Q: The target is pyridoxamine 5'-phosphate oxidase from Georgenia: MSLEVLGPRACRRLLDQVSVAWLAHCADGAAHMVPVNVAVHGTEVVVRSAYGRSLTAVVEGRLLTIAAGDFDEETRTGWSVTVTGRAHLIGDELVNPGAPTVDVWADLTSTVPVAVPMTTVTGRRVRR

The starting nanobody is: QVQLVESGGGLVQAGGSLRLSCAASGRISDNIVVAWFRRAPGKEREFVAAIFWSSGNAYYTDSVKGRFTISRDHAKNTVSLQMNSLRPEDTAVYYCAAYDPARQGFLGGGSWGQGTRVTVSA

Predicted starting complex, target first:
Amino acid sequence: MSLEVLGPRACRRLLDQVSVAWLAHCADGAAHMVPVNVAVHGTEVVVRSAYGRSLTAVVEGRLLTIAAGDFDEETRTGWSVTVTGRAHLIGDELVNPGAPTVDVWADLTSTVPVAVPMTTVTGRRVRR
Amino acid sequence: QVQLVESGGGLVQAGGSLRLSCAASGRISDNIVVAWFRRAPGKEREFVAAIFWSSGNAYYTDSVKGRFTISRDHAKNTVSLQMNSLRPEDTAVYYCAAYDPARQGFLGGGSWGQGTRVTVSA
């Protein structure tokens, strides 16, 4: 079994393989995590969130973290990637044609599109 | 520079309604998002609802979805929050703010006003 530290390109490729990840932020001395739909667009991860505390952190300019991973218990292999950056709201597609979009699993007429820049990216892979 | 003033708060029984208003003192550009936030005693400020000024596309936090409606009126230069089926947990000071996605920040440097108080009694 080996633990490999992943470079930025490998981390991005792995993030591009998932459509759901964990969105994390700190509030009241604790970490808060919620599942969100994600997509990689250029140098950012785009998410859609209806969770009010996460959206407040975006508006207040706090750092957010996206955490993704996939693990196979039978082979004891897997990977994890985290992206941390100062998130921002994405502009309206009507006003900004070509704005990034996210394919989401639930009815999302009330979710807010957010981008997290890949300012800090870390990843690890476990192989047997 | 655009200034926003909240109004319309008050005391209401659970199940009742209130309509909040957010009046702007200057022109709101097409790409601006106007949003409502609230802060309950002892809690952090949280997002409630937002509307894109140009398109009228609206977004809501899960806990108010189906009960609150955000709308904008270009002619009056206002954004409103119609709050129906109010619950005690909606008790908070409500704030409005204008966010510019292109600048990734609030107009006015992120200063919060006094807000408008909403109290929902059981």
């Amino acid at each position: 079994m080996s633990l490999e530290v992943l470079g930025p390109r490998a981390c991005r490729r792995l993030l591009d393989q998932v459509s759901v990840a964990w969105l994390a932020h700190c509030a009241d001395g604790a970490a808060h995590m919620v599942p969100v739909n994600v997509a990689v667009h250029g140098t950012e991860v785009v998410v859609r969130s209806a969770y009010g505390r996460s959206l407040t952190a975006v508006v207040e300019g706090r750092l957010l973290t996206i955490a993704a991973g996939d693990f196979d218990e039978e082979t004891r292999t897997g990977w994890s990637v985290t992206v941390t950056g100062r998130a921002h709201l994405i502009g309206d597609e009507l006003v900004n044609p070509g704005a990034p979009t996210v394919d989401v699993w639930a009815d999302l007429t009330s979710t807010v599109p957010v981008a997290v820049p890949m300012t800090t990216v870390t990843g690890r892979r476990v192989r047997r | 520079q655009v200034q926003l003033v909240e109004s319309g708060g008050g005391l209401v029984q659970a199940g009742g309604s209130l309509r909040l208003s957010c009046a702007a003192s200057g022109r709101i550009s097409d790409n601006i998002v106007v949003a409502w936030f609230r802060r309950a005693p002892g809690k952090e400020r949280e997002f409630v609802a937002a509307i894109f000024w140009s398109s009228g596309n609206a977004y809501y936090t899960d806990s108010v979805k189906g009960r609150f409606t955000i709308s904008r009126d270009h002619a009056k230069n206002t954004v409103s929050l119609q709050m129906n089926s109010l619950r005690p947990e909606d008790t908070a000071v409500y704030y409005c703010a204008a966010y510019d996605p292109a600048r990734q920040g609030f107009l006015g440097g992120g200063s919060w006003g006094q807000g408008t108080r909403v109290t929902v009694s059981a």

A: All structures and effects of substitutions here are computational predictions, not measurements.

Q: With the start as the reference, what does Gln104Leu in the binder's CDR3 do?

A: Gln104 has no assignable contacts, because the starting binder is not placed reliably on the target. With hydrophobic leucine, predicted binding is weaker, and the placement stays uncertain.

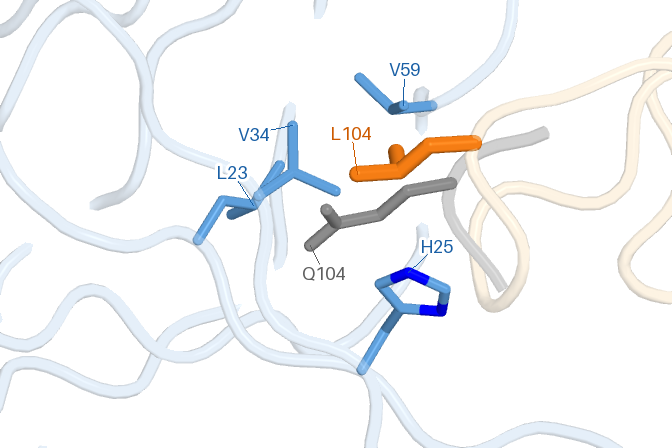
Gln104Leu near target Leu23, His25, Val34 and Val59, with the old binder overlaid on the new pose (old side chain gray, new orange, target residues blue). Dashes in these pictures mark polar contacts in a single prediction; only those that persist from model to model count as bonds in the text.

Q: What about Ala58Gly with Tyr59Arg, in CDR2?

A: Neither original residue has known partners. The pair is predicted to impair binding. It adds backbone freedom and a positive charge, but there is no dependable pose to show whether either matters.

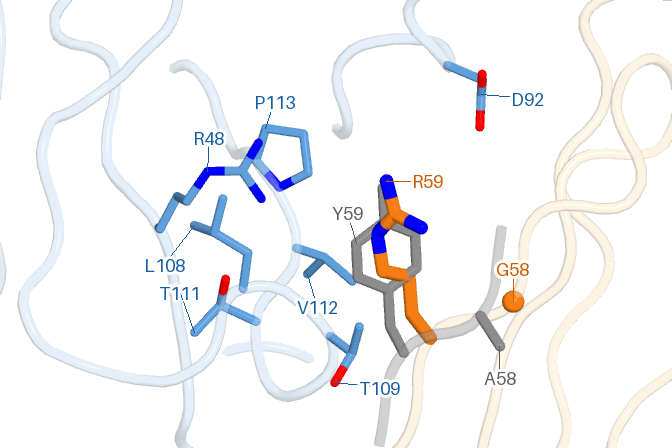
Ala58Gly and Tyr59Arg, with target residues including Arg48, Asp92 and Val112.

Q: And Ser55Asn in CDR2 with Gln104Gly?

A: Their starting contacts are also unknown. Enlarging one polar side chain while removing the other is predicted to be deleterious, and the binding mode remains unresolved.

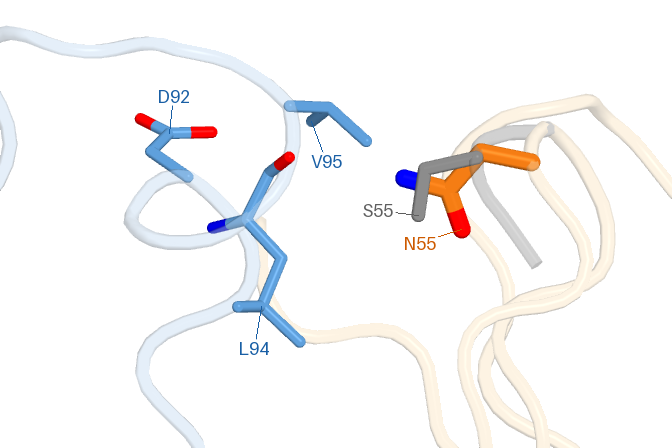
Ser55Asn, with target Asp92, Leu94 and Val95.

Q: How does Phe52Asn in CDR2 fare alongside Gln104Ser?

A: What Phe52 touches is no clearer. The modelled interaction gets weaker with these smaller polar residues, and no trustworthy contacts explain why.

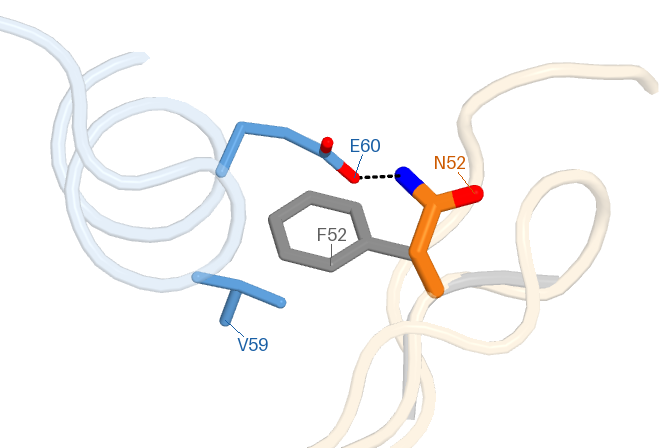
Phe52Asn near target Val59 and Glu60, with the old binder overlaid on the new pose.

Q: What does Ser55Tyr do alone?

A: It puts a bulky ring in place of a serine with undefined partners. This is predicted to weaken binding, and the binder still has no settled position.

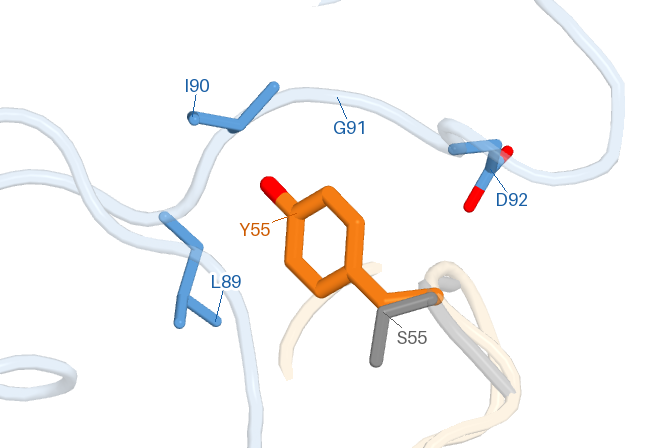
Ser55Tyr near target Leu89 to Asp92, with the old binder overlaid on the new pose.

Q: And Asn57Asp with Tyr59Phe, both in CDR2?

A: Again the original contacts are undefined. Predicted binding is weaker. The pair adds a negative charge and removes a hydroxyl, but their effects cannot be separated, and the pose is unreliable.

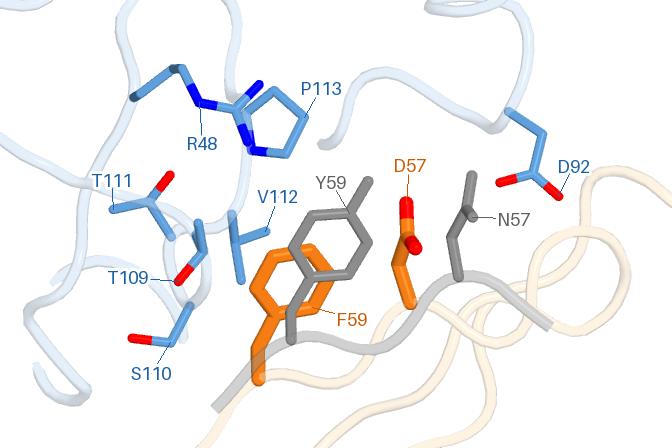
Asn57Asp and Tyr59Phe, with target residues including Arg48, Asp92 and Ser110.

Q: What about Tyr59Gln by itself?

A: A flexible amide replaces a ring whose neighbours are uncertain. The substitution is predicted to impair binding, with no clear structural cause. The start remains the reference.

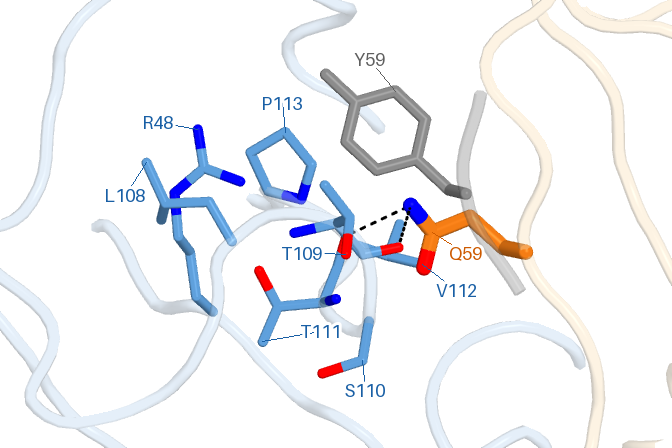
Tyr59Gln, with target Arg48 and Leu108 to Pro113.

Q: What happens with Phe52Tyr?

A: The ring, so far without assignable contacts, gains a hydroxyl. This is predicted to strengthen binding, and the variant becomes the reference. The binder now has a defined pose, with Tyr52 hydrogen-bonding to the backbone of target Ile90 and resting against Gly91 and Asp92. The hydroxyl probably anchors the ring to this target loop.

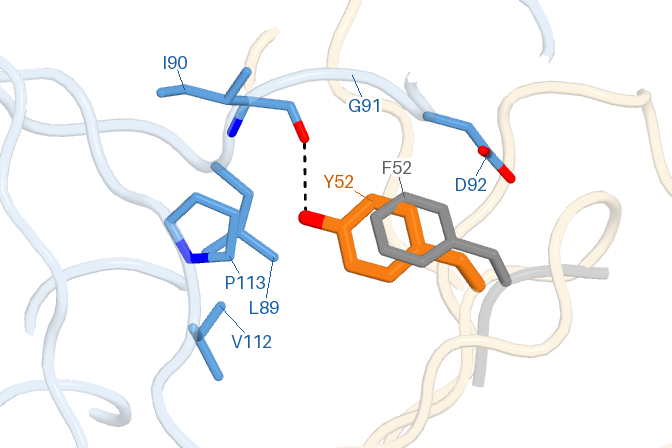
Phe52Tyr, with target Leu89 to Asp92, Val112 and Pro113.

Q: From there, what does Ser55Asp do?

A: Ser55 hydrogen-bonds to target Asp92 through both side chain and backbone, and lies against target Leu94. The modelled interaction gets much weaker with aspartate, and the pose becomes uncertain. Repulsion from target Asp92 is a likely cause.

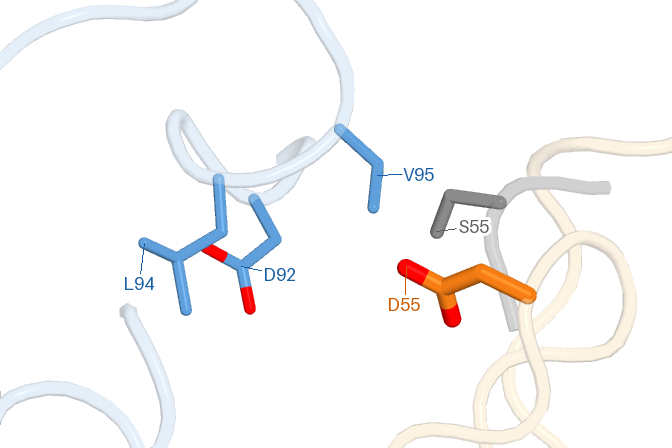
Ser55Asp, with target Asp92, Leu94 and Val95.

Q: How about Asn57Gly with Gln104Glu?

A: Asn57 hydrogen-bonds to target Glu93, and Gln104 leans on target His88. This step is predicted to be deleterious. Gly57 makes no consistent contact, Glu104 still meets His88, and binder Glu44 loses touch with target Asp28. The missing hydrogen bond or the added negative charge at an already acidic site could be responsible.

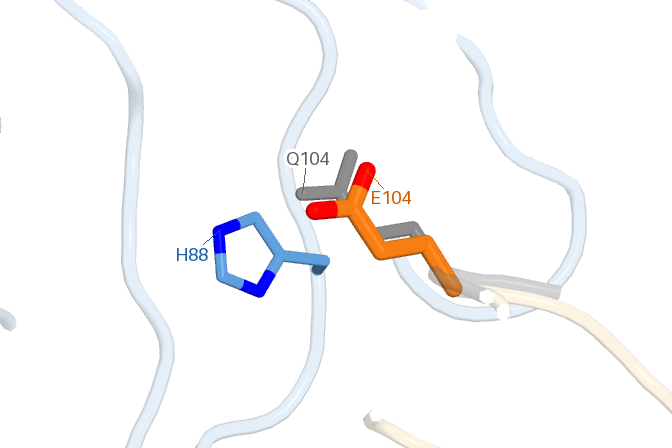
Gln104Glu, with target His88.

Q: And Tyr99Ser, in CDR3?

A: Tyr99 sits against target Val59, His88 and Leu89, and hydrogen-bonds to the Leu89 backbone. Predicted binding is far weaker with serine, and no reliable pose remains. Serine is probably too short to bridge the target's helix and loop as tyrosine does.

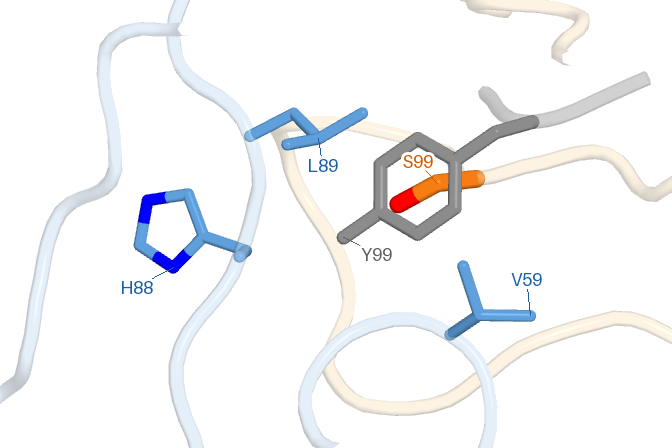
Tyr99Ser, with target Val59, His88 and Leu89.

Q: What does Tyr52Met do?

A: Tyr52 holds the backbone of target Ile90 and covers Gly91 and Asp92. Methionine is predicted to impair binding severely, leaving the placement unresolved. Like phenylalanine, it lacks the hydroxyl, which supports the idea that this position needs more than hydrophobic bulk.

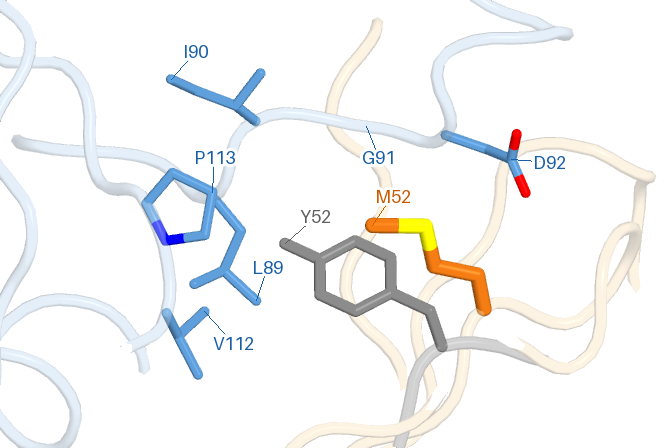
Tyr52Met, with target Leu89 to Asp92, Val112 and Pro113.

Q: What about Gln104Gly with Phe106Leu, both in CDR3?

A: Gln104 contacts target His88, and Phe106 contacts target Val59. The modelled interaction gets much stronger, and both substitutions join the reference. Gly104 only grazes His88, Leu106 keeps the Val59 contact, and binder Trp112 now reaches Val59 too. The smaller leucine may let the binder settle closer to the helix, or glycine may relax CDR3. Neither is tested alone.

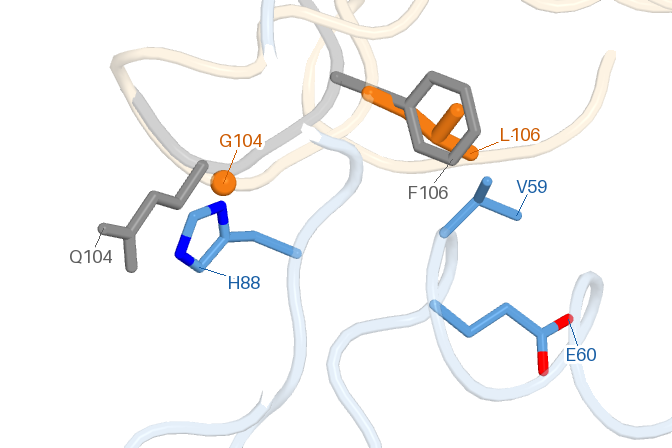
Gln104Gly and Phe106Leu, with target Val59, Glu60 and His88.

Q: And Asn31His in CDR1 with Leu106Tyr?

A: Asn31 hydrogen-bonds to the backbone of target Asp92, while Leu106 rests on target Val59. This step is predicted to weaken binding greatly, and the pose is no longer dependable. Tyrosine may crowd the helix, or histidine may disrupt the hydrogen bond.

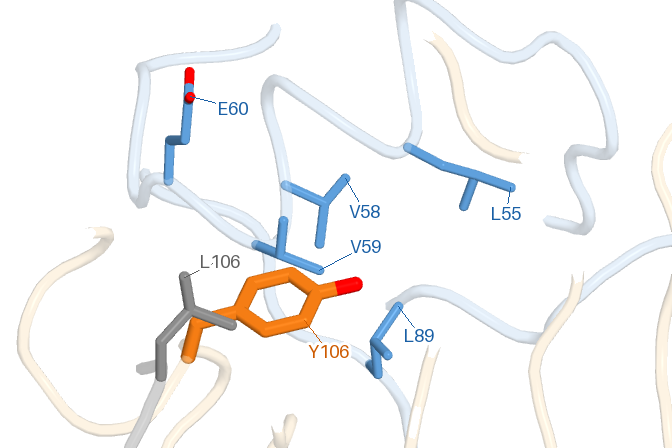
Leu106Tyr near target Leu55, Val58, Val59, Glu60 and Leu89, with the variant overlaid on the earlier pose.

Q: How does Pro101Leu with Gly104Arg fare, in CDR3?

A: Pro101 touches target Gly91, and Gly104 brushes target His88. The pair is predicted to improve binding and is carried forward. Leu101 lies against target Leu89 and Ile90, and Arg104 against His88, so added packing is a plausible reason, though neither substitution is isolated.

Contacts also shift elsewhere. Binder Asn57 and Tyr59 gain hydrogen bonds to target Asp92, while the backbones of binder Ser54 and Ser55 lose theirs. Binder Glu44 now rests on target Arg53 instead of Asp28.

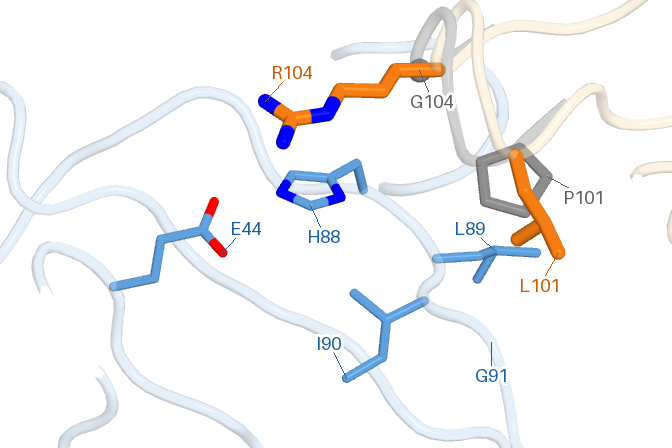
Pro101Leu and Gly104Arg, with target Glu44 and His88 to Gly91.

Q: Which design ranks highest overall?

A: The one carrying Phe52Tyr, Pro101Leu, Gln104Arg and Phe106Leu relative to the start. Its predicted binding is far stronger, and its interface is modelled with confidence. Its sequence is: QVQLVESGGGLVQAGGSLRLSCAASGRISDNIVVAWFRRAPGKEREFVAAIYWSSGNAYYTDSVKGRFTISRDHAKNTVSLQMNSLRPEDTAVYYCAAYDLARRGLLGGGSWGQGTRVTVSA

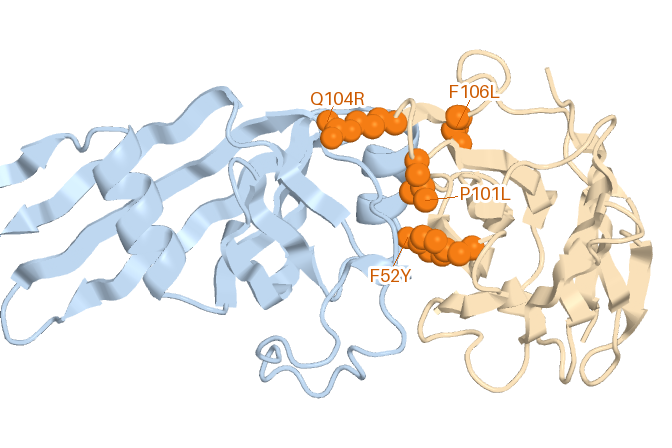
The final complex, with the target pale blue, the binder pale orange and side chains that differ from the start as orange spheres.

Q: What does this target want from a binder?

A: The predictions favor tyrosines at binder positions 52 and 99, whose rings cover the target's Leu89 to Asp92 loop while they hydrogen-bond to its backbone. Target Asp92 is met by neutral hydrogen-bond donors: binder Ser55, Asn57 and Tyr59.

Hydrophobic side chains suit target Leu89, which meets binder Val33 and Leu101, and target Val59, which meets binder Phe37, Tyr99, Leu106 and Trp112. Support for binder Leu101, Arg104 and Leu106 comes only from paired substitutions. In the framework, Arg45 and Lys65 form modelled salt bridges with target Glu60 and Asp107, though no step tests them.

The predictions disfavor replacing Tyr52 or Tyr99, and placing an acid at binder position 55, beside target Asp92. Less certainly, they also disfavor an aromatic ring at binder position 106.